# Mutating a nanobody against DNA polymerase III subunit epsilon

A phenylalanine, set on a helix among leucines and a valine, is the most distinctive residue of this site on DNA polymerase III subunit epsilon. The binder is a nanobody, numbered sequentially rather than by an antibody scheme. All structures and binding changes here are computational predictions, not observations.

Target sequence: MKRIIFLDVETTGLFVEHGDRIIEIGCVEVINGHLTGRVFHSYFNPEVKITQGAFNVHGIKDDFLLLKPMFYEKINEFIGFINNSTIIAHNAKFDINFINKEIYLTNFKIKKIQNYANILDSLLLFRKLYPRKKNNLNDLCLKFNLIKNKKRIHGALNDAFLLAVLIIKTGFIEKDFCIEI

Starting nanobody: QVQLVESGGGLVQPGGSLRLSCAASGFTFSTAIMGWFRQDPGKEREFVAALNNEDIVKAYADSVKGRFTISRDNAKNTLYLQMNNPKPEDTAVYYCARFGEASRNSPYGSYAYWGQGTQVTVSS

Structure prediction before any mutation:
Amino acid sequence: MKRIIFLDVETTGLFVEHGDRIIEIGCVEVINGHLTGRVFHSYFNPEVKITQGAFNVHGIKDDFLLLKPMFYEKINEFIGFINNSTIIAHNAKFDINFINKEIYLTNFKIKKIQNYANILDSLLLFRKLYPRKKNNLNDLCLKFNLIKNKKRIHGALNDAFLLAVLIIKTGFIEKDFCIEI
Amino acid sequence: QVQLVESGGGLVQPGGSLRLSCAASGFTFSTAIMGWFRQDPGKEREFVAALNNEDIVKAYADSVKGRFTISRDNAKNTLYLQMNNPKPEDTAVYYCARFGEASRNSPYGSYAYWGQGTQVTVSS
């Protein structure tokens, strides 16, 4: 049985090292190549301002997040959800660096996310399949008719869902549940 | 206030057809990820189908693929499940759900909003 978690995050900005924080995590579960309908989805109060560039991508306002939980309130639910799985994210280093920073800031005995799940990067996979092509999530989803146009508001749960269906439609899960990176 | 109201359930013969409806209100329906789940008495609720916010991406449980079709009408704020060639194993209460916003511990993950369900019975 191969349990795969498709994951995406939204953030206050692009640079974890500059103090940017996670504001949304979306996870979609796939078992044996099929959606189970189980998800993890949460918004977080980042306690820092969202950059204009990030807002232009996801449309989430600072005041919407004021009443959302802090990451430490959800960390056990999140770890429990992804434990003993393979996580697939598009440009996974970005998402994993942000998640590991949040884990570190929680000051728990919780180890890095790589200790709970295997990490695979779908961007690296599609770069091997389509060299010299744009392989960002939007362009791939347009290529496979999963979105109508590139100008859309990004959300972590919807993007995780799109990535899951993209991988299923390309046949990798049905033929090879372990997508090596 | 989010509301989801399922209808269209009932008795159907094997090989027949039935269409379930879910009337939605209290949120921006056209951008929501929506789904159908079902539950037999004494069993856990299981995934049936999901539809993304642009109506292009559809996902189905293996047990219903090729027989059921999920769709929606954004002008009517209504989600549909077309059930063709139902089998006795499809007998269940069917629930409409909106994906997203983890607000509670749920055995089905982070679904925040559910309808009350509609009974479908496929005669054996």
């Amino acid at each position: 049985m191969k349990r795969i978690i498709f994951l995406d995050v939204e953030t206050t900005g692009l640079f974890v090292e500059h103090g940017d924080r996670i504001i949304e995590i979306g996870c979609v579960e796939v078992i044996n190549g099929h959606l189970t309908g189980r998800v993890f989805h949460s918004y977080f109060n980042p306690e820092v301002k969202i950059t204009q560039g990030a807002f232009n991508v996801h449309g989430i306002k600072d005041d919407f997040l004021l009443l959302k939980p802090m990451f430490y309130e959800k960390i056990n639910e999140f770890i429990g959800f992804i434990n003993n799985s393979t996580i697939i994210a598009h440009n996974a280093k970005f998402d994993i660096n942000f998640i590991n920073k949040e884990i570190y800031l929680t000051n728990f005995k919780i180890k890095k996310i790589q200790n709970y799940a295997n990490i695979l990067d779908s961007l690296l996979l599609f770069r091997k399949l389509y060299p010299r092509k744009k392989n960002n999530l939007n362009d791939l989803c347009l290529k496979f008719n999963l979105i109508k146009n590139k100008k859309r508001i990004h959300g972590a749960l919807n993007d995780a869902f799109l990535l899951a269906v993209l991988i299923i439609k390309t046949g990798f899960i049905e033929k090879d549940f372990c997508i090596e990176i | 206030q989010v509301q989801l109201v399922e209808s269209g359930g009932g008795l159907v013969q094997p090989g027949g057809s039935l269409r379930l409806s879910c009337a939605a209100s209290g949120f921006t329906f056209s951008t929501a990820i929506m789904g159908w789940f079902r539950q037999d008495p004494g069993k856990e609720r299981e995934f049936v189908a999901a539809l993304n916010n642009e109506d292009i991406v559809k996902a189905y449980a293996d047990s219903v693929k090729g027989r059921f079709t999920i769709s929606r009408d954004n002008a009517k704020n209504t989600l549909y499940l077309q059930m063709n060639n139902p089998k006795p194993e499809d007998t269940a209460v069917y629930y409409c759900a909106r994906f997203g916003e983890a607000s509670r511990n749920s055995p089905y993950g982070s679904y925040a909003y559910w309808g009350q369900g509609t009974q479908v019975t496929v005669s054996s």

That phenylalanine is the target's Phe161, and the nanobody's CDR1 and CDR2 gather around it. CDR3 lies along a target strand from Val39 to His41. The starting design is the first running best.

## Trial 1: E54D, G100R

Provided E54D and G100R are present, the binder's predicted hold on the target loosens greatly. In CDR2, Glu54 hydrogen-bonds to the backbone of target Lys148, while Gly100 in CDR3 grazes target Leu157. The variant has no reliable placement, so lost reach from aspartate and crowding from arginine are only possibilities. Neither mutation is kept.

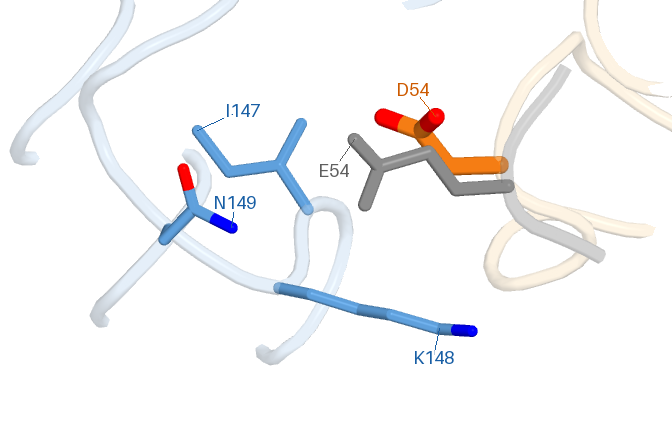
E54D near target Ile147, Lys148 and Asn149, with the variant laid onto the earlier pose (old side chain gray, new orange, target blue). Throughout, dashed lines are the polar contacts of just the one model drawn; some don't hold up in repeat predictions, and the text doesn't count them.

## Trial 2: I33F, S110D, Y111N

If I33F, S110D and Y111N are made, the binder is predicted to bind far worse. Ile33 in CDR1 rests against target Leu157, Asn158 and Phe161. In CDR3, Ser110 hydrogen-bonds to the backbone of target Val39 and His41, and Tyr111 has no steady partner. Added bulk or charge could disturb these patches, but the variant's placement is too uncertain to tell. The starting design stays.

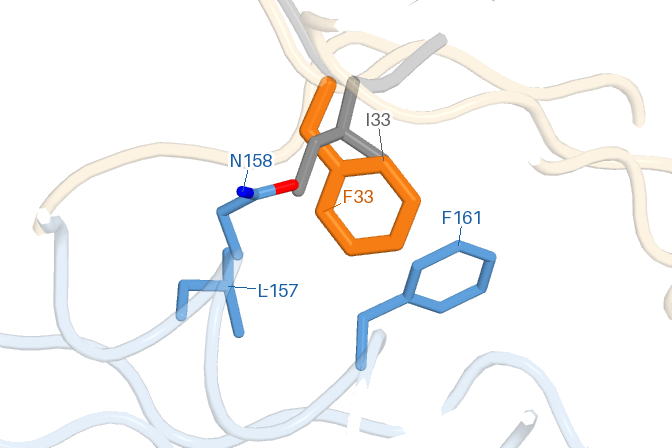
I33F beside target Leu157, Asn158 and Phe161.

## Trial 3: N53S, Y111N

Entry N53S with Y111N is predicted to be favorable for binding. Position 53 in CDR2 only brushes target Asn158 before and after, and position 111 still lacks a steady partner. The pose shifts, and binder Glu101 and Ser110 lose their hydrogen bonds to target His41. These contacts do not explain the gain. The pair enters the running best.

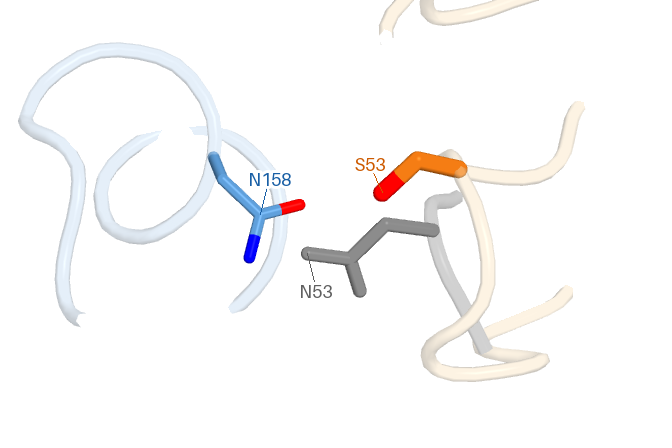
N53S beside target Asn158.

## Trial 4: V57A

Provided V57A is present, the predicted hold tightens greatly. Val57 in CDR2 presses against target Leu146, Phe161, Leu162 and Val165, whereas alanine keeps only Leu146. Less hydrophobic contact gives the better result, which suggests that a branched side chain props the loop away from a comfortable seat. Ala57 is carried forward.

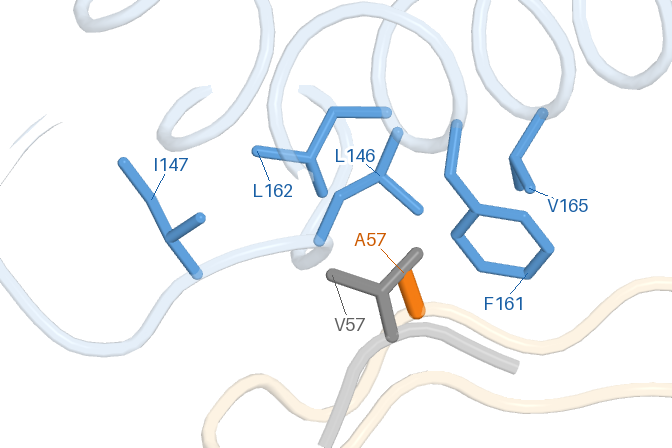
V57A among target Leu146, Ile147, Phe161, Leu162 and Val165.

## Trial 5: A50G, D55N, S110N

If A50G, D55N and S110N are made, the binder is expected to bind about equally well. In CDR2, glycine gives up most of Ala50's contact with target Phe161, and position 55 stays unengaged. Asn110 loses serine's backbone pairing with target Val39. Binder Phe99 now reaches Phe161, perhaps compensating. The running best is unchanged.

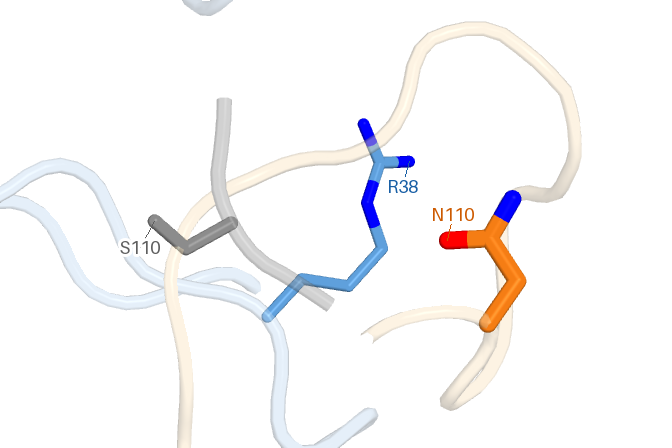
S110N near target Arg38, with the old binder laid onto the new pose.

## Trial 6: F99Y

Entry F99Y is predicted to be unfavorable for binding. Phe99 in CDR3 lies against target Leu35, Gly37 and Val39. Tyrosine loses Leu35, although binder Asn111 gains a hydrogen bond to the Gly37 backbone. The added hydroxyl has no partner in this pose, and burying it may carry a cost. Phe99 stays.

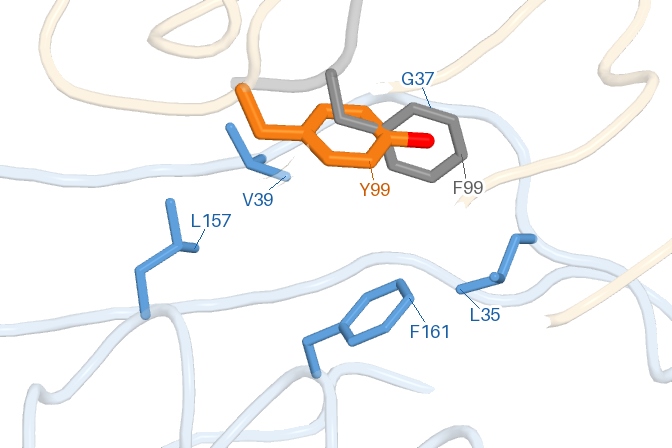
F99Y with target Leu35, Gly37, Val39, Leu157 and Phe161.

## Trial 7: A50F

Provided A50F is present, the predicted hold loosens. Both alanine and phenylalanine contact target Phe161, so the ring finds no new partner. Binder Ser53 and Glu54 gain hydrogen bonds to target Asn158, and Glu54 forms a salt bridge with target Arg152, yet these do not rescue the design. The ring may crowd Phe161. Ala50 stays.

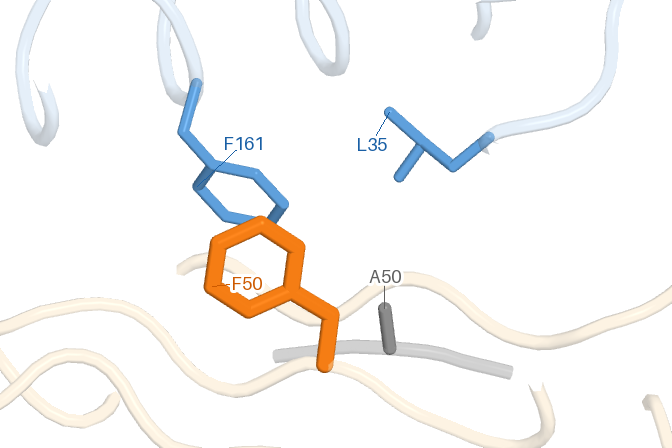
A50F beside target Leu35 and Phe161.

## Trial 8: I33L, N52A, F99Y

If I33L, N52A and F99Y are made, the binder is predicted to bind better. Leu33 keeps isoleucine's contacts with target Leu157 and Phe161. In CDR2, Ala52 stays against Phe161 but drops asparagine's hydrogen bond to target Asn158, which binder Ser53 now engages through backbone and side chain. Tyr99 again loses target Leu35, but this time hydrogen-bonds to the target's Gly37 backbone.

Since F99Y alone fares worse, its value seems to depend on the accompanying changes. All three join the running best.

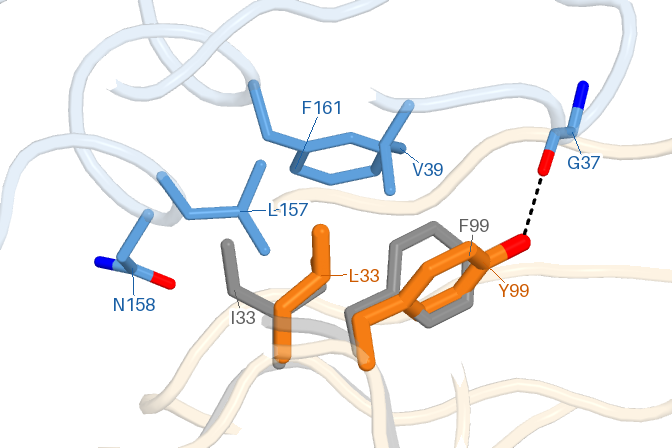
F99Y and I33L with target Gly37, Val39, Leu157, Asn158 and Phe161, the old binder laid onto the new pose.

## Trial 9: A57S, G100F, S110A

Entry A57S with G100F and S110A is predicted to be unfavorable for binding. Ser57 trades alanine's nonpolar contact with target Leu146 for a hydrogen bond to its backbone. Phe100, like glycine, merely skims target His41 and Leu157, and Ala110 loses a faint contact with target Arg38 and Val39. Binder Glu101 moves from target Tyr43 to Ser42. A polar group beside hydrophobic residues or poorly accommodated bulk could be responsible. None is kept.

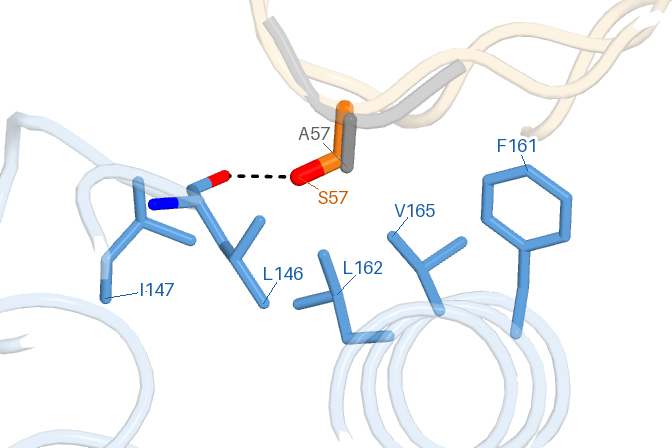
A57S among target Leu146, Ile147, Phe161, Leu162 and Val165.

## Trial 10: T31R, A102G, S110I

Provided T31R, A102G and S110I are present, the predicted hold stays about the same. In CDR1, Thr31 grazes target Asn158, while the longer arginine reaches target Ile153. In CDR3, Gly102 loses alanine's backbone pairing with target His41 and its contact with target Lys74. Ile110 remains peripheral, and binder Asn111 gains target Val39. Gains and losses may cancel, and the running best stands.

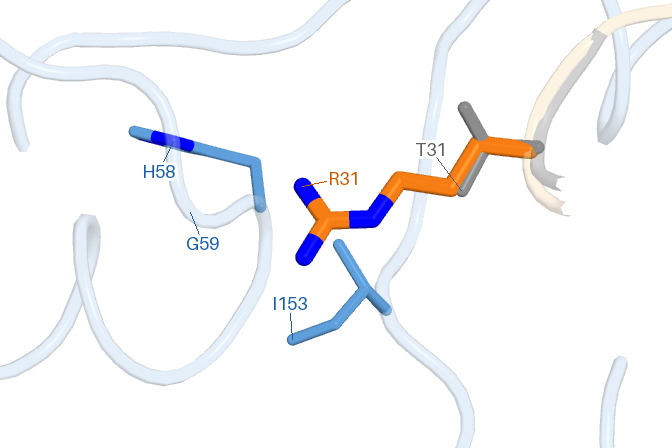
T31R with target His58, Gly59 and Ile153.

## Trial 11: A50S, Y108F, G109F

If A50S, Y108F and G109F are made, the binder is expected to bind about equally well. Ser50, still small, keeps the contact with target Phe161. In CDR3, Phe108 loses tyrosine's faint contacts with target Arg38 and Phe81, and Phe109 only brushes Arg38 where glycine skirted Val39 and nearby residues. Neither ring finds a firm seat, and binder Tyr99 loses its bond to target Gly37. The mutations are set aside.

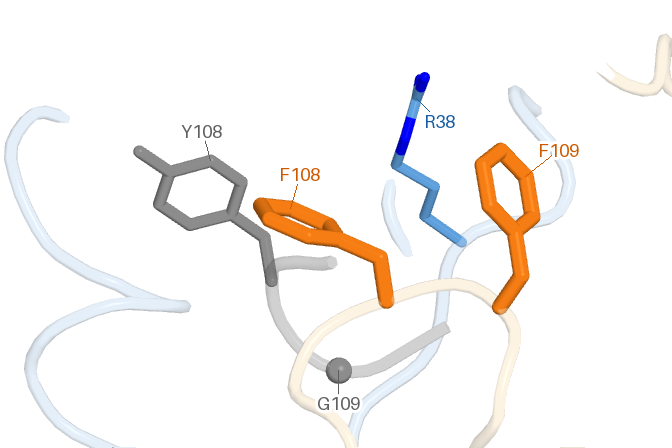
G109F and Y108F near target Arg38, with the old binder laid onto the new pose.

## Trial 12: A57V, E101N

Entry A57V with E101N is predicted to be strongly unfavorable for binding. Val57 regains target Phe161, Leu162 and Val165, while binder Glu54 loses target Lys148. In CDR3, Asn101 keeps the backbone hydrogen bond to target His41 but loses glutamate's contact with Tyr43 and salt bridge with Lys68. Trial 4 makes valine a likely culprit, though the lost charge may contribute. Both are dropped.

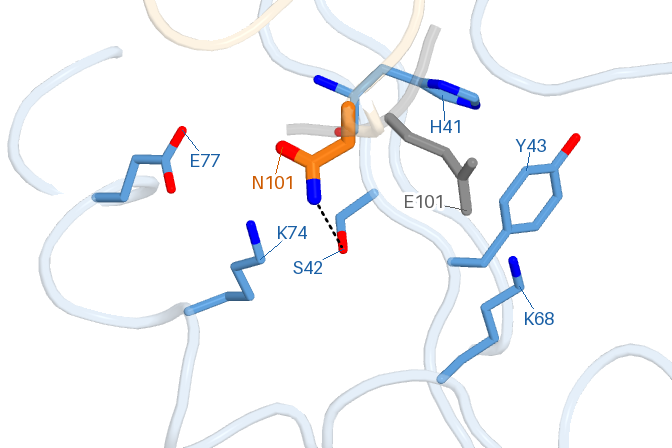
E101N with target His41, Ser42, Tyr43, Lys68, Lys74 and Glu77.

## Trial 13: A57I, N111Y

Provided A57I and N111Y are present, the predicted hold loosens greatly. Ile57 extends beyond target Leu146 to Ile147, Phe161 and Leu162. Tyr111 exchanges asparagine's hydrogen bond to the target's His41 backbone for contacts with Phe40 and Glu77, including a hydrogen bond to the latter. Binder Ser53 and Glu54 lose bonds to target Asn158 and Lys148, respectively. This fits bulk at position 57 displacing CDR2, but the mutations are not tested apart. Neither is kept.

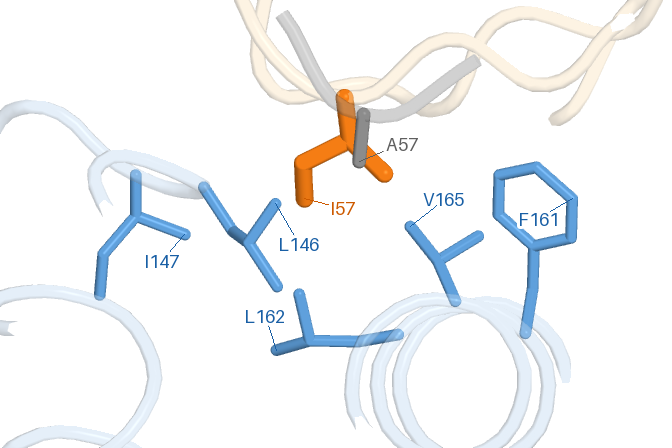
A57I among target Leu146, Ile147, Phe161, Leu162 and Val165.

## Trial 14: D55G, R104Y, S110I

If D55G, R104Y and S110I are made, the binder is predicted to bind better. Position 55 in CDR2 and position 104 in CDR3 have no steady target contact before or after. Ile110 grazes target Gly37 and Arg38 instead of Arg38 and Val39, and binder Glu54 shifts its packing from target Lys148 to Asn149. Such small changes hardly explain the gain, though glycine might ease the CDR2 turn. All three enter the running best.

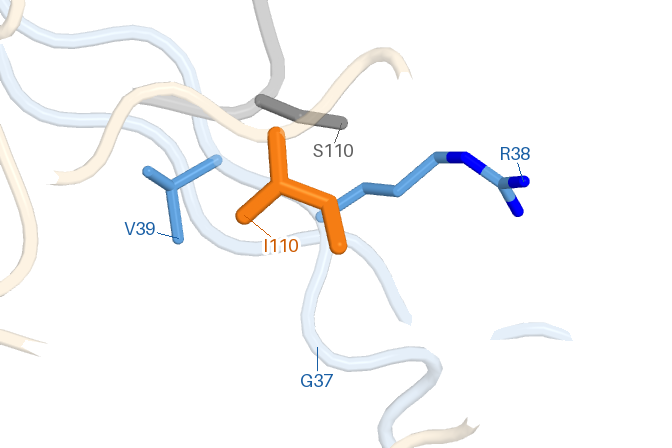
S110I beside target Gly37, Arg38 and Val39.

## Trial 15: K58Y, Y99N

Entry K58Y with Y99N is predicted to be unfavorable for binding. Position 58 in CDR2 only skims target Phe161 and Val165 either way. Asn99 keeps target Val39 and reaches Leu157, but loses tyrosine's packing and hydrogen bond at Gly37. Binder Glu54 leaves the backbone of target Lys148 and Asn149 for Arg152 and Asn158. Losing these backbone anchors plausibly explains the decline. The running best stands.

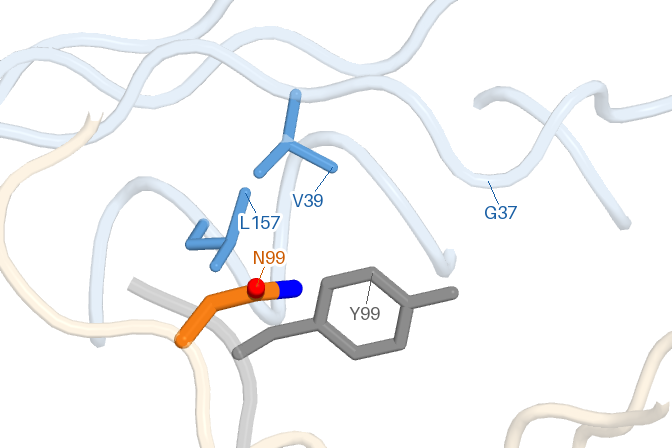
Y99N with target Gly37, Val39 and Leu157.

## Trial 16: G100S

Provided G100S is present, the predicted hold loosens. Serine, like glycine, makes only glancing contact with target His41 and Leu157, and binder Tyr99 gains Leu157. The contacts offer no clear cause, but CDR3 may need glycine's backbone freedom here. Gly100 stays.

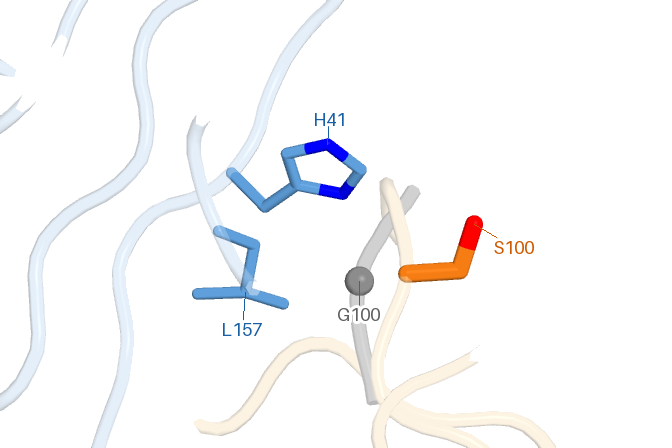
G100S beside target His41 and Leu157.

## The overall best design

The trial 14 design is the overall best, with a confidently modelled interface and far better predicted binding than the start. It carries I33L, N52A, N53S, D55G, V57A, F99Y, R104Y, S110I and Y111N.

Final nanobody: QVQLVESGGGLVQPGGSLRLSCAASGFTFSTALMGWFRQDPGKEREFVAALASEGIAKAYADSVKGRFTISRDNAKNTLYLQMNNPKPEDTAVYYCARYGEASYNSPYGINAYWGQGTQVTVSS

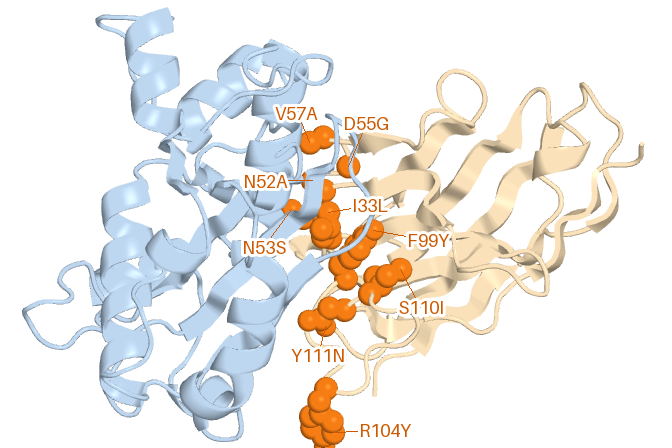
The whole final complex, with the target pale blue, the binder pale orange and side chains that differ from the start as orange spheres.

## What this target wants from a binder

Around target Phe161 and Leu146, the predictions favor compact nonpolar side chains: binder Leu33 and alanines at 50, 52, 57 and 59, with Ile56 along the target's Leu146 loop. Alanine at 57 has the clearest support, since it brings a large predicted gain by itself.

Polar anchors border this patch. Binder Ser53 bonds to target Asn158, and Glu54 to the backbone of target Lys148 and Asn149. In CDR3, Tyr99 and Asn111 bond to the backbone of target Gly37 and His41, while acidic Glu101 pairs with target Lys68. Framework Phe37, Phe47 and Asp62 cover the target loop from His34 to Gly37. Most of this evidence comes from combined mutations or untested positions, and Tyr99 is favored only alongside other changes.

The predictions argue against branched side chains at 57, a large ring at 50 and replacing Gly100. Extra contacts alone are a poor guide, and the favored designs appear to leave CDR2 room to settle against the target.